# Shaping a minibinder against shikimate kinase

The target is bacterial shikimate kinase.

Target sequence: MVKSLILVGYMGCGKSTLGSLISEVNSLPYIDLDKYIELKENTSIVKMFDDNGELFFRKKERFYLEQIFMKPHPLIISLGGGTPCYFDNIDFLNLNDQVLTIFLKTSPKELAKRLYKKKDNRPMISHLKSEQELHDYIAKHLYERLPYYLKAKKTIITDKKTIKSLVDEINLLLT

Starting binder: QSARELYKEAKEVMGKEDIKKYFKKRLGDDDFDFDDDDDDDDDELLFFLIDVFKKKFQAYLEYVKENQ

In silico complex, binder last:
Amino acid sequence: MVKSLILVGYMGCGKSTLGSLISEVNSLPYIDLDKYIELKENTSIVKMFDDNGELFFRKKERFYLEQIFMKPHPLIISLGGGTPCYFDNIDFLNLNDQVLTIFLKTSPKELAKRLYKKKDNRPMISHLKSEQELHDYIAKHLYERLPYYLKAKKTIITDKKTIKSLVDEINLLLT
Amino acid sequence: QSARELYKEAKEVMGKEDIKKYFKKRLGDDDFDFDDDDDDDDDELLFFLIDVFKKKFQAYLEYVKENQ
């Protein structure tokens, strides 16, 4: 019996790409939680933070996370980078035996490389002026989040692996 | 029709860069990037992506042909 898949990890680790591919390979529905929230609220997450603050967003995030879990399973869901770090969200997900949580672990060096190319599109990091400055920011921020990510039922290291190899690894865990 | 044959046909009809654009839209813009430094790696990745999305990509290719 195929379990629902939940992808956990820092921004830039490959959650959306791998989630979409696993969805297509297995003919299962895919939901990006951040995009789902933006669709349902008819606004961007950035604007929600600006207008109402982070706690308002995190309460909405938990509400929609619970709503998605009422949908027919199995599902493939990618979380926002912060989602597992708030409330008891990761514990809530892990209590369900029909759910496989996977932390996609990407090194700060590789994350900095990927994200520096696109930093202007991400408000959290757009002010950083060098790849080294971005690396240092990521290393600190990831260190703070790592205890939550490591609560995922499985960890997959993404560094130096092809997309095909990662899809194959994830599919083996789902069967 | 095999994914490799479909890839060859798609390159003739729409070109490699438009194939990359198609998959970039489908896979999300945050995590997906083609390596500009190594064309051979791009070919193998695009073959894999076409294989995964075979029916959808084939339908899109037929749409492109009809609108040329």

Every structure and every change in binding described here is a prediction, not a measurement.

## Helix 2, helix 3 and the loop between them

Q: In round 1, how is predicted binding affected by D to L at position 29, F to H at position 48 and F to Y at position 53?

A: Negatively, by a wide margin. In the starting binder, loop residue D29 hydrogen-bonds through its backbone to target K118. On helix 3, F48 rests against target K164 and V167, and F53 against target L21 and E24. The variant cannot be placed reliably. Making two packing rings more polar may be costly, but no substitution can be blamed alone. The starting design remains the running best.

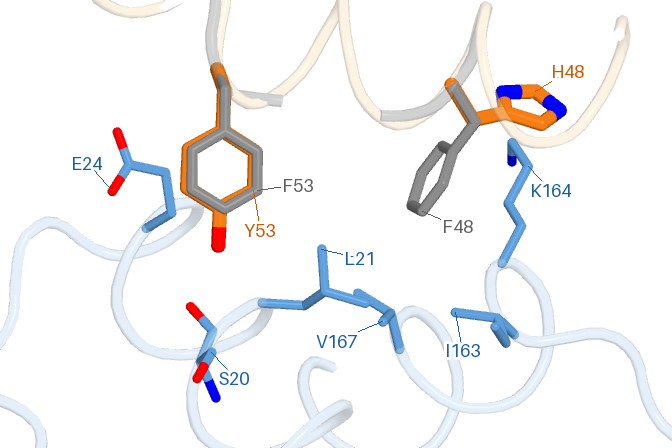
F to Y at 53 and F to H at 48, overlaid on the earlier pose, with old side chains gray, new ones orange and target residues, including L21, E24, K164 and V167, blue. The close-ups each come from a single predicted structure, whose polar contacts are dashed; some don't hold up in repeat predictions, and the text doesn't count them.

Q: For round 2, can you tell me what L to A at position 27 does to predicted affinity?

A: It lowers it, so leucine stays. On binder helix 2, L27 lies against target L21 and makes a backbone hydrogen bond to target T17. Alanine keeps that bond but no longer reaches L21, and binder D31 loses its hydrogen bond to the target K15 backbone. The nonpolar bulk of leucine appears to matter.

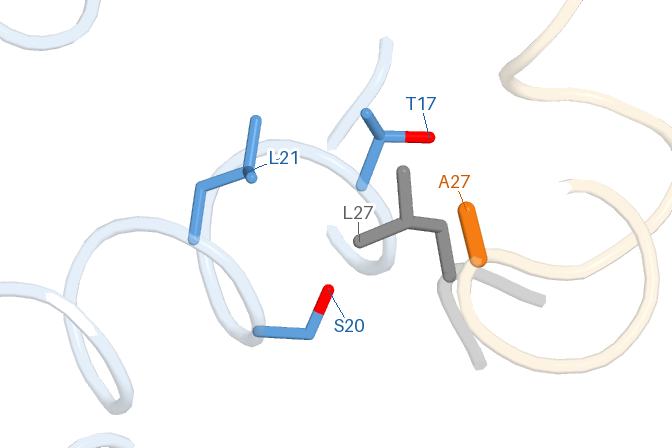
L to A at 27, beside target T17, S20 and L21.

Q: In round 3, is modelled binding lower or higher after R to K at position 26, F to R at position 32 and F to L at position 48?

A: Lower, and none is kept. Binder R26, on helix 2, only grazes target S20, while loop residue F32 leans on target I163 and hydrogen-bonds through its backbone to target K118. The variant has no dependable pose. A charge beside nonpolar I163 is a plausible cost, as is losing the ring at 48, but the effects cannot be separated.

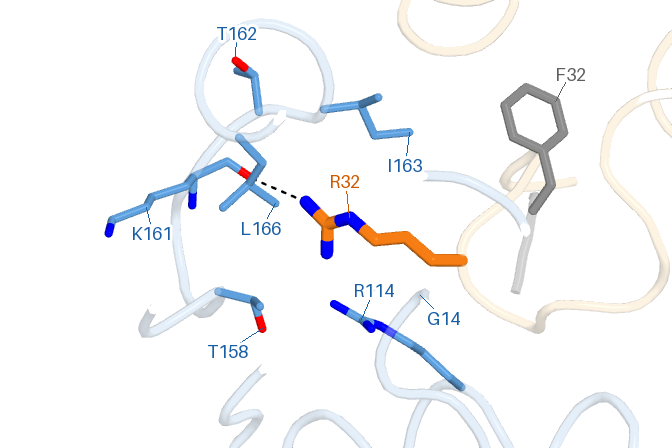
F to R at 32, with target residues including G14, R114 and I163.

Q: In round 4, how is computed binding affected by E to K at position 9, F to Y at position 48 and K to I at position 65?

A: It isn't, really, and the running best stands. Binder positions 9, on helix 1, and 65, on helix 3, make no lasting target contact before or after. Y48 keeps target K164 but loses V167. Among other shifts, binder D33 trades a salt bridge with target K117 for packing against K118. Tyrosine seems tolerated at 48.

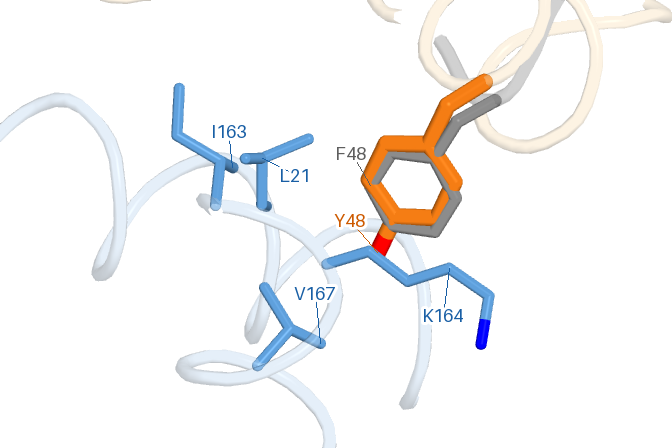
F to Y at 48, near target L21, I163, K164 and V167.

Q: In round 5, what does F to Y at position 32 do to expected affinity?

A: It leaves it about unchanged, and F32 stays. The binder's tyrosine still meets target I163 and adds target G14, T17 and R114, while the backbone hydrogen bond to K118 disappears. The gains and the loss may cancel: touching more residues need not improve a design.

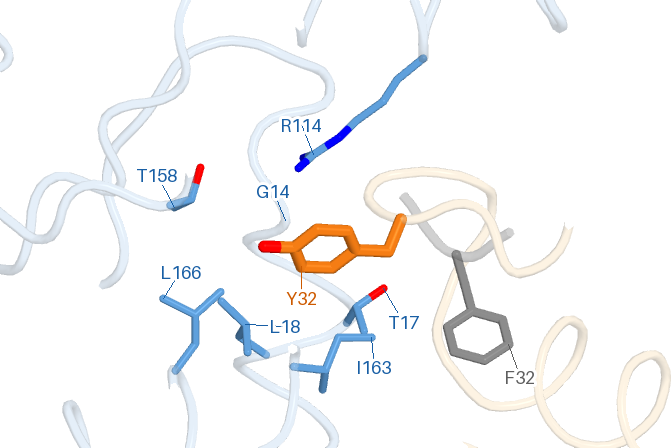
F to Y at 32, with target residues including G14, T17, R114 and I163.

## Around target L21 and E24

Q: In round 6, is predicted binding lower or higher after L to S at position 27, D to Q at position 30 and F to Q at position 48?

A: Much lower, so all are discarded. Binder L27 and F48, which cover target L21 and V167 respectively, become polar, and the loop loses the charge that pairs D30 with target R122. No trustworthy pose emerges. Stripping nonpolar surface from both helices is a likely cause, though this round cannot isolate it.

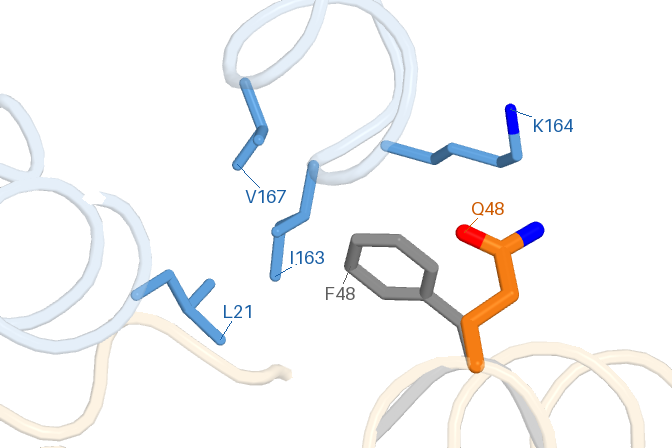
F to Q at 48, overlaid on the earlier pose beside target L21, I163, K164 and V167.

Q: In round 7, how is modelled binding affected by L to I at position 27?

A: Hardly at all, and leucine remains. Binder I27 preserves the backbone hydrogen bond to target T17 and the contact with target L21, and also nestles against T17. Set beside the alanine result, this suggests that nonpolar bulk matters more here than exact branching.

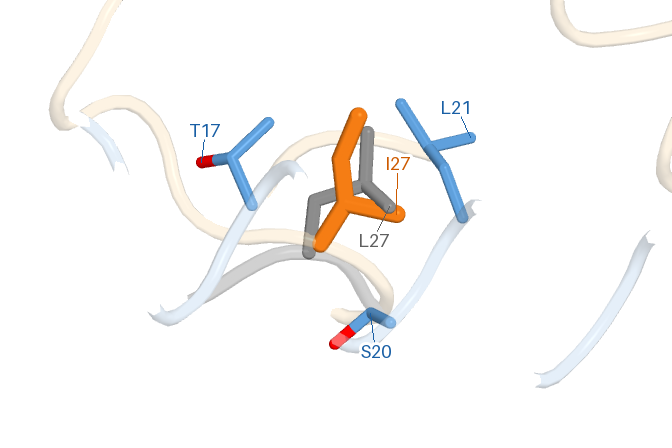
L to I at 27, beside target T17, S20 and L21.

Q: For round 8, can you tell me what F to R at position 53 does to computed affinity?

A: It lowers it, so F53 is retained. The binder's arginine forms a salt bridge with target E24 but gives up the ring's packing against target L21 and E24. Binder K56 also stops packing against E24, and binder D29 loses its bond to target K118. A charge pair competes with water, and apparently does not repay these losses.

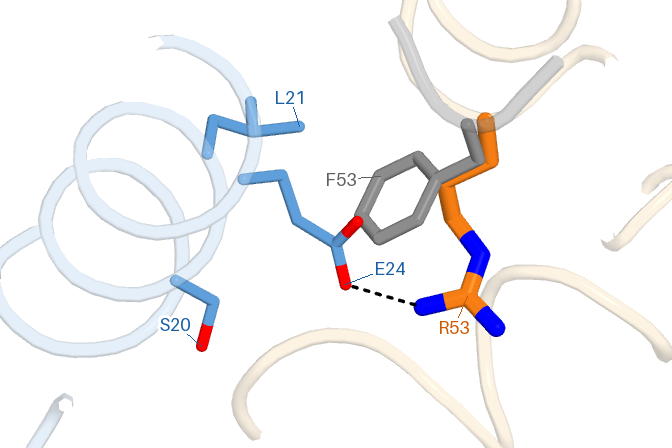
F to R at 53, near target S20, L21 and E24.

## The end of helix 2 and the acidic loop

Q: In round 9, is predicted binding lower or higher after D to P at position 30?

A: Much higher, and this becomes the running best. Binder D30 loses its salt bridge with target R122, and proline only brushes target K118 and R122. Its neighbours rearrange: binder L27 and G28 gain backbone hydrogen bonds to target S20 and K35, respectively, and D29 settles against target S16. Meanwhile, D29 releases target K118, and binder D31 releases target G14 and K15. Proline restricts the backbone, so it may favor a loop shape that fits the target better.

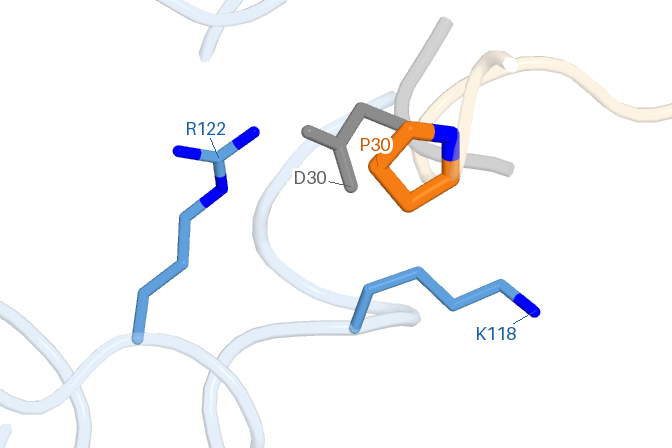
D to P at 30, with target K118 and R122.

Q: In round 10, how is expected binding affected by L to S at position 27, G to T at position 28 and K to R at position 56?

A: Very negatively, and none is carried forward. In the running best, L27 sits against target T17 and L21, G28 bonds to target K35, and K56, on helix 3, forms a salt bridge with target E24. The variant's placement is uncertain. Serine removes nonpolar bulk, and threonine may resist a backbone shape that glycine allows, but neither is tested alone.

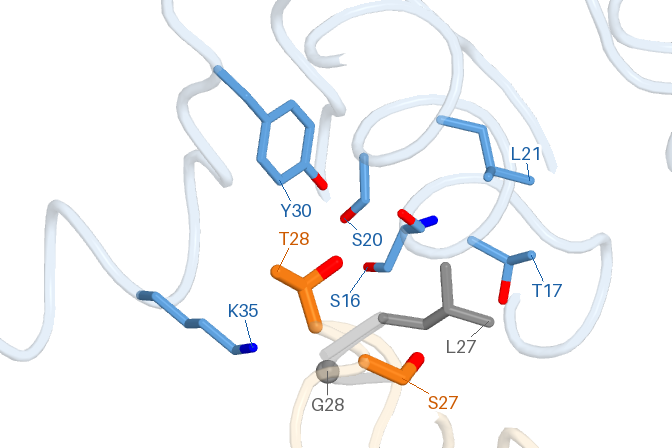
L to S at 27 and G to T at 28, overlaid on the earlier pose near target T17, S20, L21 and K35.

Q: In round 11, what do L to N at position 27, G to D at position 28 and L to V at position 45 do to predicted affinity?

A: They lower it sharply, leaving the running best as it is. Again binder position 27 turns polar and 28 gains a side chain, while L45, which reaches target I163 from helix 3, is shortened. With no reliable pose, the resemblance to round 10 only suggests that the leucine and glycine pair is sensitive.

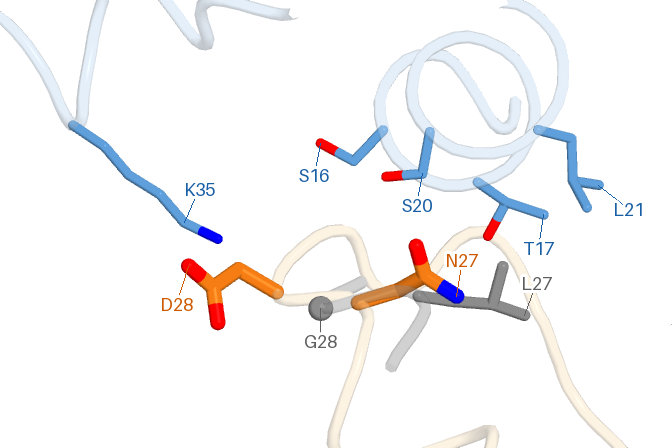
L to N at 27 and G to D at 28, overlaid on the earlier pose near target S16, T17, S20, L21 and K35.

## Around target I163 and the loop beside it

Q: In round 12, is computed binding lower or higher after R to L at position 26, F to Y at position 48 and L to F at position 49?

A: Higher, and all three join P30 in the running best. On binder helix 3, L49 touches only target L21, whereas F49 spans L21 and I163. Binder Y48 holds target L21 and K164 but loses V167, and L26 skims target S20, where arginine has no steady contact. A larger ring bridging two nonpolar residues is an appealing explanation, but the credit belongs to the combination.

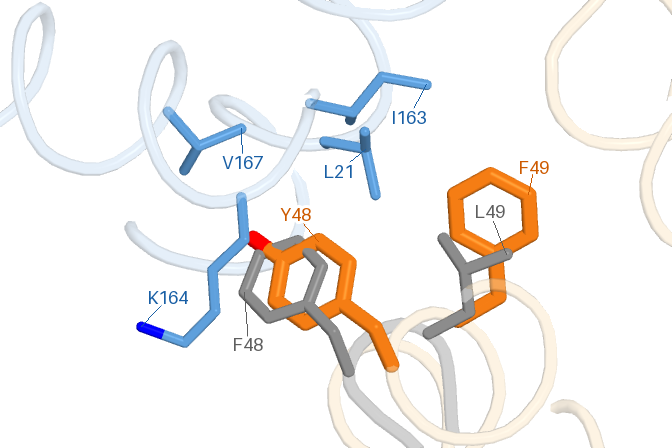
F to Y at 48 and L to F at 49, with target L21, I163, K164 and V167.

Q: In round 13, how is modelled binding affected by D to N at position 33?

A: It isn't, to speak of, so D33 stays. This binder loop residue rests against target K118, while asparagine makes only glancing contact with target R114, K117 and K118. Despite those positive neighbours, the negative charge seems to contribute little.

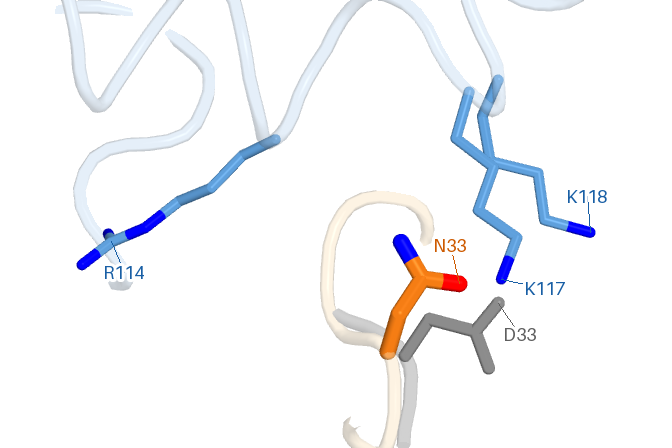
D to N at 33, near target R114, K117 and K118.

Q: For round 14, can you tell me what D to E at position 29, D to Y at position 31 and K to R at position 56 do to expected affinity?

A: They lower it greatly, and all are dropped. Binder D29 hydrogen-bonds to target T17, including its backbone, whereas the longer E29 merely grazes target S16 and R122. Binder D31 bonds to the target G12 backbone and pairs with R122; Y31 loses both, lying instead against target C13, G14, R114 and I163. Binder R56 keeps the salt bridge to target E24, but the bonds from binder L27 and G28 to target S20 and K35 vanish. Disruption of the loop's polar network probably dominates.

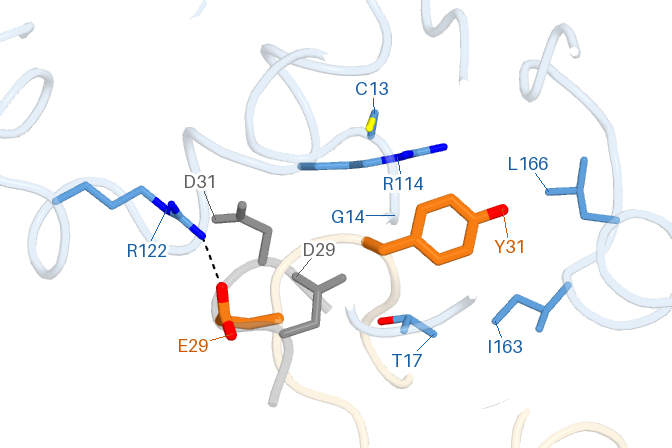
D to Y at 31 and D to E at 29, with the old binder overlaid on the new pose near target G14, T17, R114, R122 and I163.

Q: In round 15, is predicted binding lower or higher after F to V at position 32?

A: Lower, so phenylalanine stays. Binder V32 touches target T17 and makes a backbone hydrogen bond to target K118, but loses I163. Binder D31 also leaves target L115, and D33 shifts from target K118 to a salt bridge with K117. Since tyrosine is tolerated here, a ring that reaches I163 seems to be what counts.

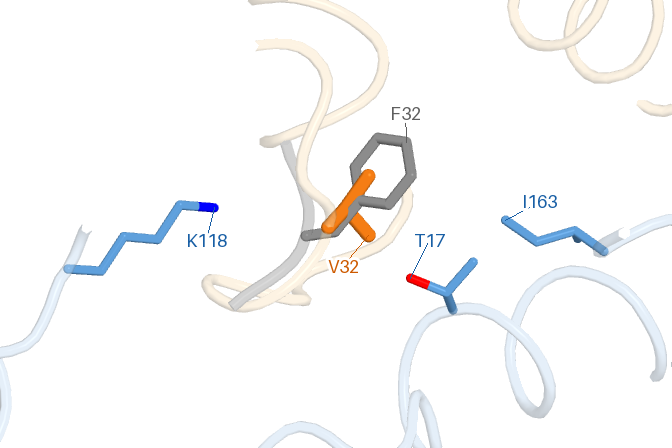
F to V at 32, with target T17, K118 and I163.

## The whole interface

The best design overall comes from round 12. It carries L26, P30, Y48 and F49, and is predicted to bind far better than the start.

Its sequence: QSARELYKEAKEVMGKEDIKKYFKKLLGDPDFDFDDDDDDDDDELLFYFIDVFKKKFQAYLEYVKENQ

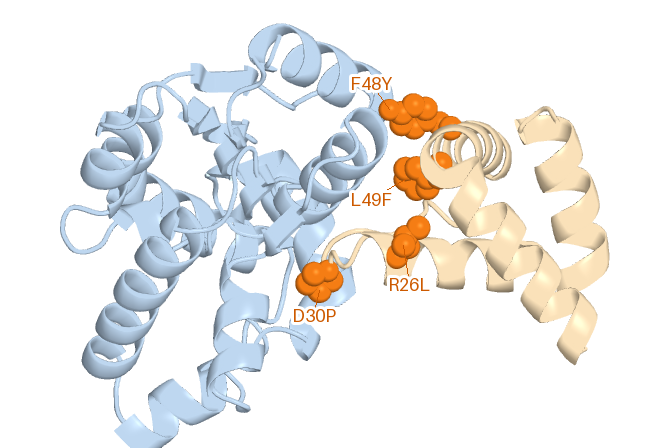
The final complex, with the target pale blue, the binder pale orange and side chains that differ from the start as orange spheres.

The predictions favor generous nonpolar cover over target L21 and I163. On the binder, that means leucine or isoleucine at 27 and aromatic rings at 32 and 53, supported in the best design by L45, Y48, F49 and V52. Binder K56 borders this patch with a salt bridge to target E24.

In the binder's loop, they favor proline at 30. On the evidence of combined substitutions, they also favor glycine at 28 and short aspartates at 29, facing target T17, and at 31, facing target G12 and R122. The charge at 33 appears optional. They argue against shrinking the side chains at 27 or 32, making the packing positions strongly polar, trading the ring at 53 for a salt bridge, or enlarging the aspartates at 29 and 31 together.